# Mutating a nanobody against an anti-sigma-B factor antagonist

The target was an anti-sigma-B factor antagonist from Pseudomonadota.

Target sequence: MDISLHEDGARCAVALAGALDIYAAESLRAALLDALSRHAALDLDLSGVDEIDSAGLQVLMAAKALAGAEGGELTMRGHSPAVLEVLELTRLQGYFGDPVVELGAAAREGN

The site combined helical surface, including the target's Ser54, Leu57, Gln58, Met61, Glu85, Val86, Leu89 and Thr90, with loop residues such as Ile52, Asp53 and Arg91. It offered a hydrophobic patch bordered by charged and polar groups.

The binder was a 113-residue nanobody, numbered here sequentially along the chain rather than by an antibody scheme.

Starting sequence: QVQLQESGGGLVQPGGSLRLSCAASGTTLRGKIMGWYRQAPGKERELVASIFTEDFINYAESVEGRFTISRDNVKNTLYLQMNSLKPEDTAMYYCRDVSTRSWGQGTQVTVSS

Folding the sequences together gives this model.
Amino acid sequence: MDISLHEDGARCAVALAGALDIYAAESLRAALLDALSRHAALDLDLSGVDEIDSAGLQVLMAAKALAGAEGGELTMRGHSPAVLEVLELTRLQGYFGDPVVELGAAAREGN
Amino acid sequence: QVQLQESGGGLVQPGGSLRLSCAASGTTLRGKIMGWYRQAPGKERELVASIFTEDFINYAESVEGRFTISRDNVKNTLYLQMNSLKPEDTAMYYCRDVSTRSWGQGTQVTVSS
């Protein structure tokens, strides 16, 4: 999987290409965490994602939750057919389209 | 090449049970997002059950409580246990590896007296 970053002030565009799977999950997690440490907003371009497994989806979920907990944002765009089907099948469109509501502030600090 | 082979379909009376199997080759099912779909004649293919992780499973409302999706990572096989079968469950059932967007060939389930 190829990860391309384009930084523009407070925002960072992140383009993903290839298989978003267990083999790519750690490098993606590291790249997203690093980008979030330097930018309040990430825009993920998913148009190049041709495969996604549970590990890849979980990295996206964790990154979304982290961005929201820190007062930033992570948005996704250009959803490929592979990503769209997974989100529909898992019923997770609302997770990514709406803020994650956590009960209590301690959950954020307990990262 | 990913290949999915369904088995376990057949003719069964209302109230009966069947277990469908989907054997995978060319891929491992561990960590894959998998689904069972069905298509009755003249109808659109519909999702029956999906598994994201062992703790995150969804069912169509029409089958919840009667069908159970599971996966055996050692045998590299996806299952659909179907209990309390009804005539409206009659369809061709398909296994899908949603992660790779691969389909099986299907297995027929017919529920008829």

All structures, and all judgments of whether binding rose, fell or held, were computed rather than measured. Each step mutated the incumbent, the best design up to that point.

## Step 1: N58L and S99T

After N58L and S99T, the binder was predicted to lose affinity, and the starting design remained the incumbent. In CDR2, Asn58 had hydrogen-bonded to the backbone of target Thr90 and rested against target Arg91. In CDR3, Ser99 had bonded to the backbone of target Ile52 and lain against target Asp53. Leucine cannot make a side-chain hydrogen bond, and threonine adds a branch beside the hydroxyl. The variant had no reliable pose, and either mutation could have been responsible.

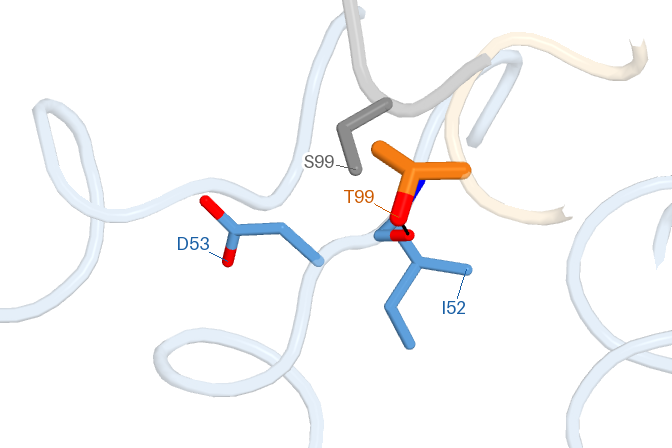
S99T beside target Ile52 and Asp53, with the old side chain gray, the new one orange and target residues blue. The close-ups each come from a single predicted structure, whose polar contacts are dashed; the text follows the consensus of the predictions, so the two can differ.

## Step 2: I33S and Y59I

I33S with Y59I was flagged as lowering predicted affinity and was dropped. Ile33 in CDR1 had packed against the target's Asp53, Ser54 and Val86, a surface that small, polar serine would probably cover poorly. Tyr59 in CDR2 had bonded to target Arg91 through its backbone, which isoleucine could in principle still do. The variant could not be placed with confidence.

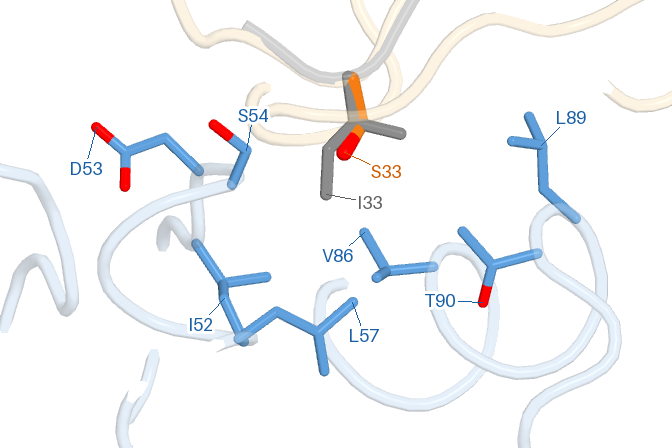
I33S laid onto the earlier design's pose, near target Asp53, Ser54 and Val86.

## Step 3: S99I

S99I probably made a worse binder, according to the prediction, and was rejected. Isoleucine removed the hydroxyl that had reached the backbone of target Ile52 and put a branched hydrocarbon where serine had met target Asp53. No dependable pose emerged. This single mutation suggested that the position had little room for bulk.

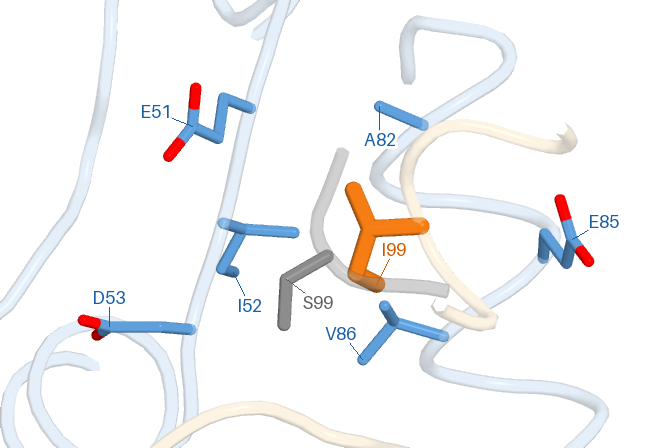
S99I laid onto the earlier design's pose, near target Glu51, Ile52 and Asp53.

## Step 4: G31M and I33V

The computed call on G31M with I33V was unfavorable, so the incumbent stayed. Gly31 in CDR1 had used its backbone to hydrogen-bond with target Ser54, a close approach that a methionine side chain might obstruct. Valine also shortened the binder's Ile33, which had reached target Val86. The modelled complex was too uncertain to show new contacts.

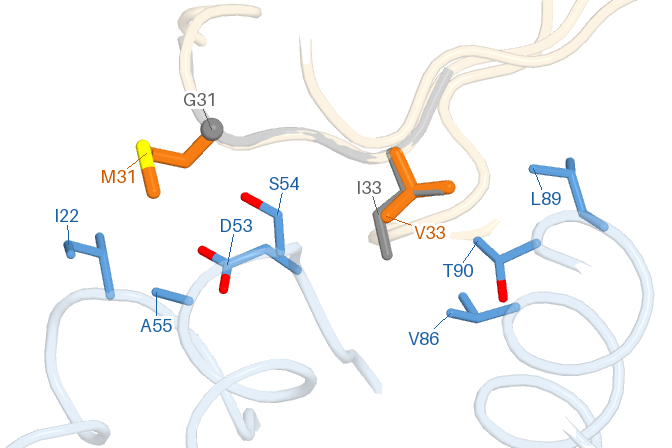
I33V and G31M near target Asp53, Ser54 and Val86.

## Step 5: F56N and S99G

Tighter binding was computed for F56N with S99G, and this variant became the incumbent. In CDR2, Phe56 had leaned on target Leu92, whereas Asn56 packed against target Thr90 and hydrogen-bonded to its backbone. The binder's Asn58 gave up that backbone and bonded instead to target Arg91 and the backbone of target Leu89.

Gly99 held target Ile52 backbone to backbone but no longer packed against target Asp53, and the binder's Tyr37 stopped packing against target Leu89. The reorganized CDR2 hydrogen bonds were a plausible source of the gain, although this step did not separate the mutations.

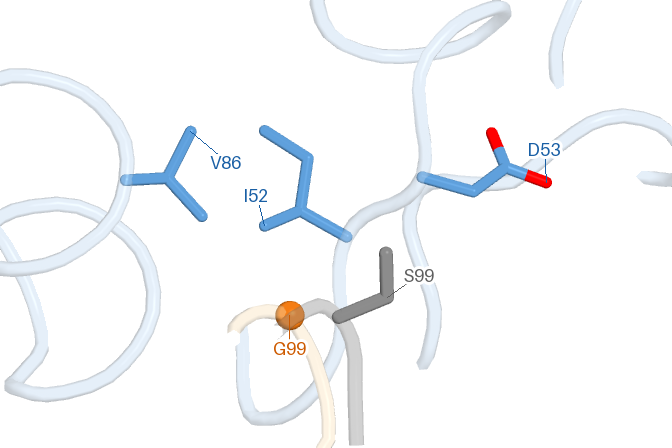
S99G beside target Ile52, Asp53 and Val86.

## Step 6: T53V

The T53V variant was judged better than the incumbent in predicted binding and replaced it. In CDR2, Thr53 had only grazed target Gln58, and the similarly shaped but nonpolar valine grazed both Gln58 and Ser54. Elsewhere, the binder's Arg101 gained a hydrogen bond to target Asn111, while its Gly31 lost one of its bonds to target Ser54. These contacts did not clearly explain the gain.

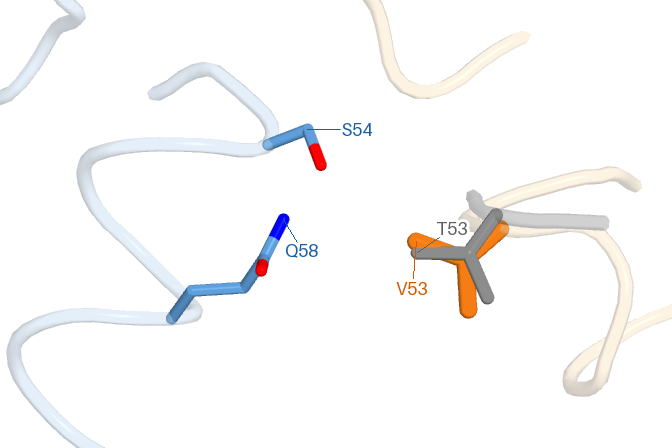
T53V near target Ser54 and Gln58.

## Step 7: F52Y and R96M

After F52Y and R96M, predicted affinity fell sharply, and neither was kept. Phe52 in CDR2 had nestled among the target's Ser54, Leu57, Gln58, Met61, Thr90 and Leu92, a largely nonpolar setting where a tyrosine hydroxyl might fit badly. Arg96 in CDR3 had formed a salt bridge with target Glu85, which neutral methionine cannot make. The variant found no convincing pose.

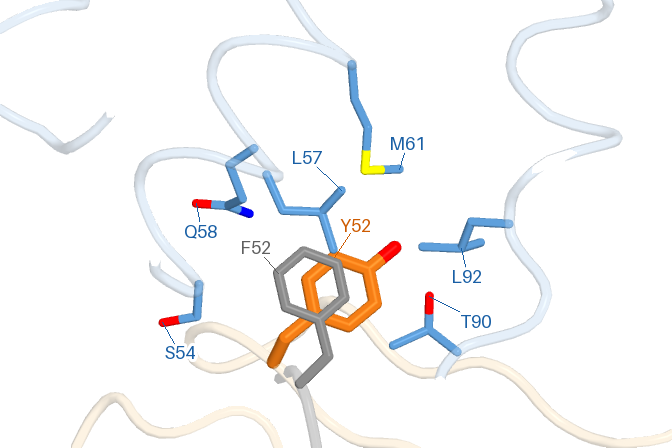
F52Y among target Leu57, Met61, Thr90 and Leu92.

## Step 8: N56L and Y59E

N56L with Y59E was flagged for a large drop in predicted affinity and was discarded. Neither new residue held a steady contact, so the binder lost the bond from Asn56 to the backbone of target Thr90 and that from Tyr59 to target Arg91. Its Phe52 also left target Leu92, and its Asn58 stopped packing against target Arg91. CDR2 appeared to loosen, despite small contact gains in the other loops.

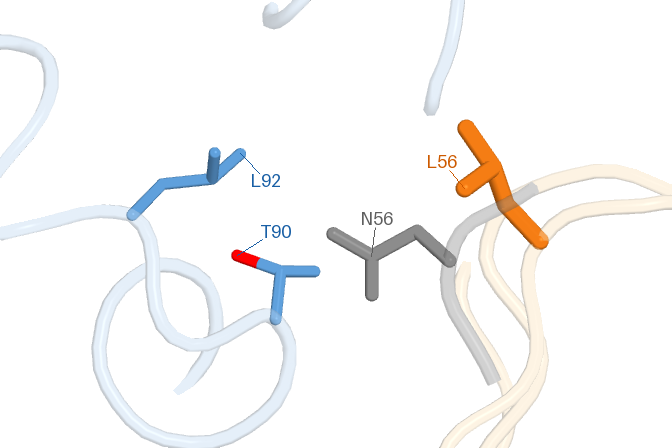
N56L near target Thr90 and Leu92.

## Step 9: N58R and V98D

The prediction marked N58R with V98D as probably a much worse binder, leaving the incumbent in place. Arginine introduced a positive charge where the binder's Asn58 had bonded to target Arg91. In CDR3, aspartate introduced a negative one where Val98 had packed against the target's Glu85, Val86 and Leu89. Like charges may have repelled at either position, but no trustworthy pose was available to confirm this.

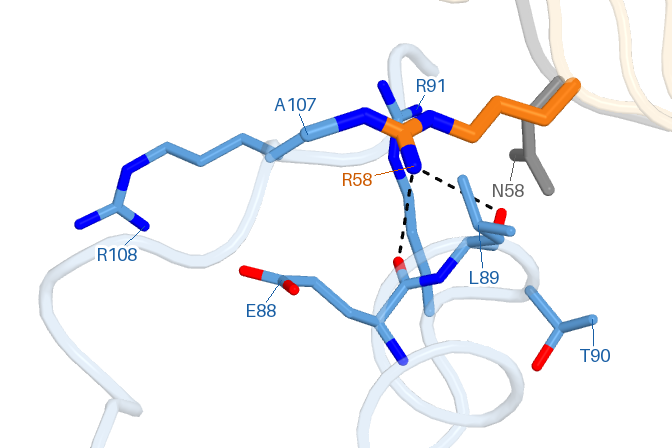
N58R near target Leu89, Thr90 and Arg91.

## Step 10: R30S and V98A

The computed call on R30S with V98A was favorable, and both were carried forward. Position 30 in CDR1 had no persistent target contact before or after. Ala98 kept the contact with target Glu85 but gave up Val86 and Leu89. The binder's Arg96 now packed against Glu85, and its Arg101 traded the bond to target Asn111 for packing against target Pro81. A smaller residue may have let CDR3 settle differently, though an indirect effect of R30S was also possible.

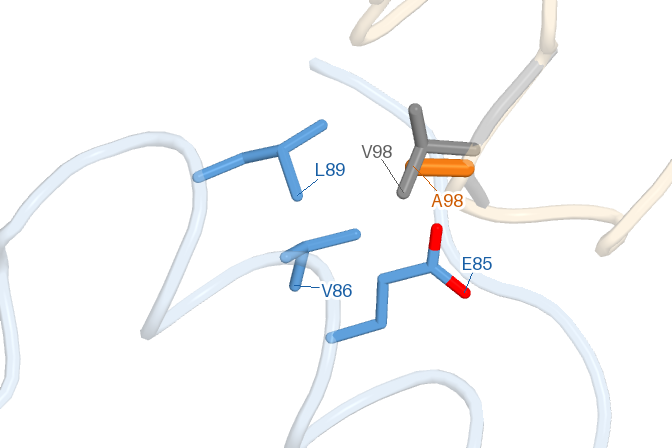
V98A beside target Glu85, Val86 and Leu89.

## Step 11: S50L and Y59R

Much weaker binding was computed for S50L with Y59R, and the pair was rejected. Ser50 in CDR2 had sat against target Leu89 and hydrogen-bonded to its backbone, a role for which leucine is bulky and lacks the hydroxyl. Arginine also added positive charge where the binder's Tyr59 backbone had met target Arg91. The variant's placement was unreliable.

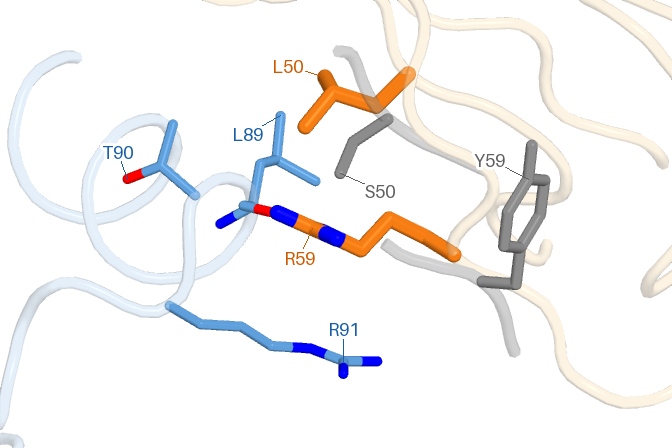
S50L and Y59R near target Leu89, Thr90 and Arg91.

## Step 12: G31H and I33K

The G31H and I33K variant was judged far worse in predicted binding, so the incumbent stood. Histidine added a ring where the binder's Gly31 had met the backbone of target Ser54. Lysine brought a charge where its Ile33 had packed against the target's Asp53, Ser54, Leu57 and Val86. Crowding or a buried charge could each explain the lack of a credible pose.

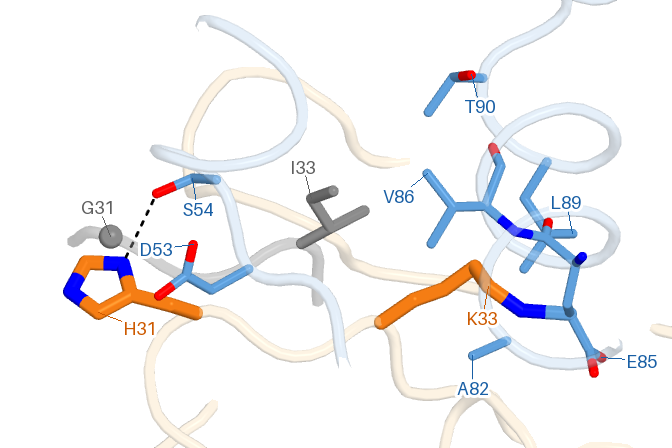
I33K and G31H near target Asp53, Ser54 and Val86.

## Step 13: M34L

After M34L, predicted affinity was about level with that of the incumbent, which was retained. Methionine and leucine at this CDR1 position both merely brushed target Leu89, consistent with a conservative exchange at the margin of the interface.

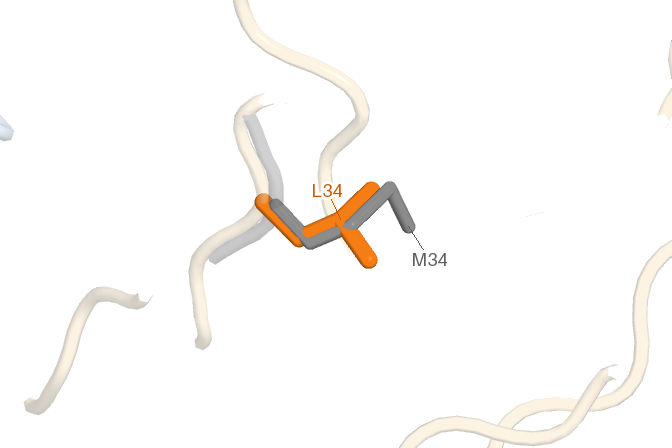
M34L, with no target residue close enough to be drawn.

## Step 14: M34L and G99S

M34L with G99S was flagged as raising predicted affinity and became the incumbent. Leu34 again only brushed target Leu89. The restored Ser99 bonded to the backbone of target Ile52 and regained its packing against target Asp53. Meanwhile, the binder's Arg96 and Thr100 stopped packing against target Glu85 and Glu51, respectively.

Because M34L alone had been neutral, the gain most likely came from serine. That in turn hinted that F56N had driven the improvement in step 5.

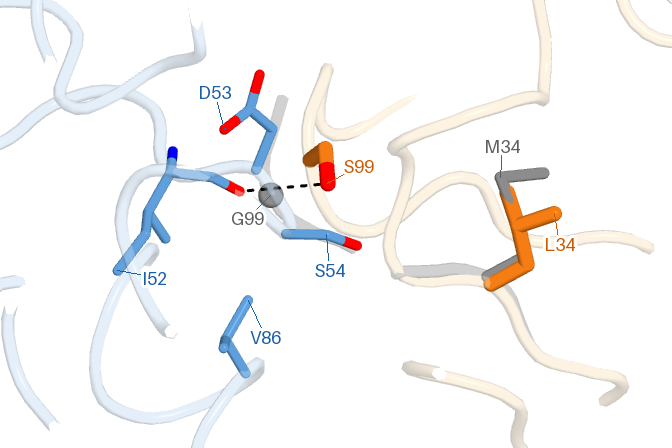
G99S and M34L, with target Ile52, Asp53, Ser54 and Val86.

## Step 15: K32Q and N58Y

K32Q with N58Y was predicted to give a probably worse binder and was set aside. Position 32 in CDR1 skimmed target Asp53 and Ser54 with either residue. Tyr58 still packed against target Arg91 but lacked asparagine's bond to the backbone of target Leu89. The binder's Asn56 also lost its hold on target Thr90, and its Tyr37 lost a bond to target Glu85. The larger ring may have disturbed this network, although removing lysine's charge could have contributed.

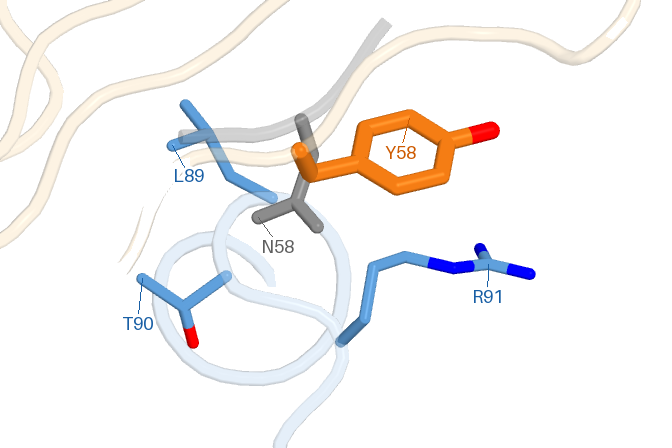
N58Y beside target Leu89, Thr90 and Arg91.

## Step 16: F52L and N58I

The computed call on F52L with N58I was strongly unfavorable, and neither was adopted. Leu52 reached only the target's Ser54 and Thr90, abandoning Leu57, Gln58, Met61 and Leu92. Ile58 packed against target Thr90 and Arg91 but made no bond to the backbone of Leu89. The binder's Tyr59 lost its bond to target Arg91, and its Ile33 exchanged target Ser54 for Thr90. Both poorer filling and missing hydrogen bonds probably mattered.

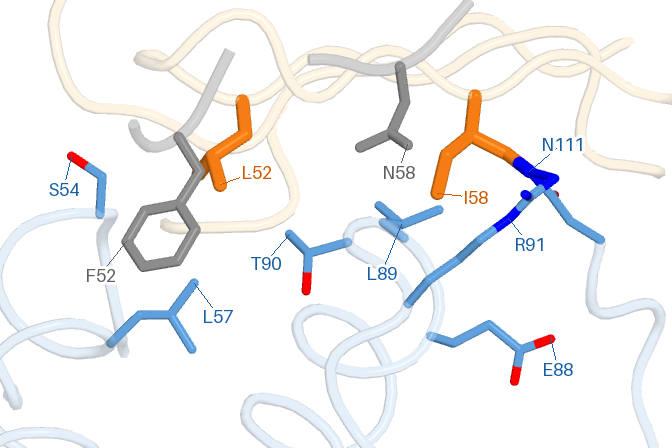
F52L and N58I near target Ser54, Leu57, Leu89, Thr90 and Arg91.

## Step 17: L34Y and G35P

Far weaker binding was computed for L34Y with G35P, and the incumbent held. The binder's Leu34 and Gly35 had made only glancing contact with target Leu89, so lost contacts hardly explained the result or the absence of a reliable pose. A large ring and a backbone-restricting proline may instead have distorted the strand leading out of CDR1.

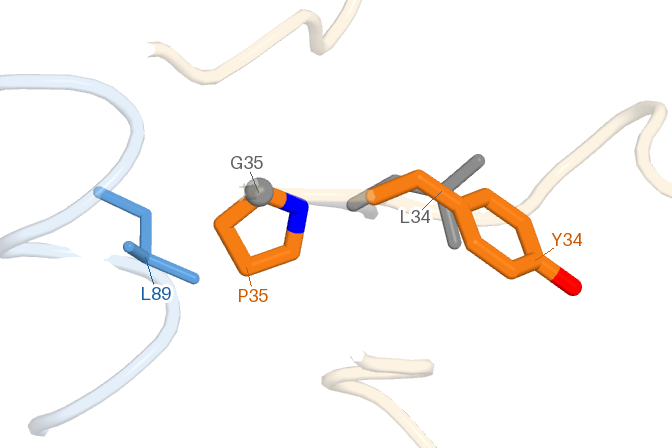
G35P and L34Y near target Leu89.

## The resulting design

The best design came from step 14 and carried R30S, M34L, T53V, F56N and V98A, with position 99 back at serine. It was predicted to bind far better than the start, and its interface was modelled with confidence.

Final sequence: QVQLQESGGGLVQPGGSLRLSCAASGTTLSGKILGWYRQAPGKERELVASIFVEDNINYAESVEGRFTISRDNVKNTLYLQMNSLKPEDTAMYYCRDASTRSWGQGTQVTVSS

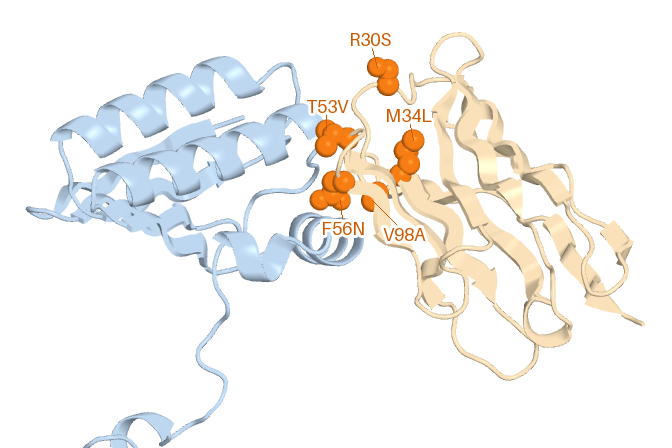
The final complex, with the target pale blue, the binder pale orange and the side chains that differ from the start as orange spheres.

## What this target wanted from a binder

The predictions favored a nonpolar center, with the binder's Phe52 against target Leu57, Met61 and Leu92, its Ile33 against target Leu57 and Val86, and its Leu47 against target Leu89. Around this they favored compact polar side chains that reached the target's backbone: Ser50 and Asn58 to Leu89, Asn56 to Thr90, and Ser99 to Ile52.

The binder's Gly31 and Tyr59 supplied backbone bonds to target Ser54 and Arg91, while its Arg96 and Tyr37 engaged target Glu85. Small, uncharged alanine suited binder position 98, and valine was preferred to threonine at 53.

The predictions disfavored bulk at binder positions 31, 50 and 99, replacement of Phe52, Ile33, Asn58, Tyr59 or Arg96, proline at 35, and like charges facing target Glu85 or Arg91. Most of these warnings came from paired mutations, so only the one against isoleucine at 99 rested on a mutation tested alone.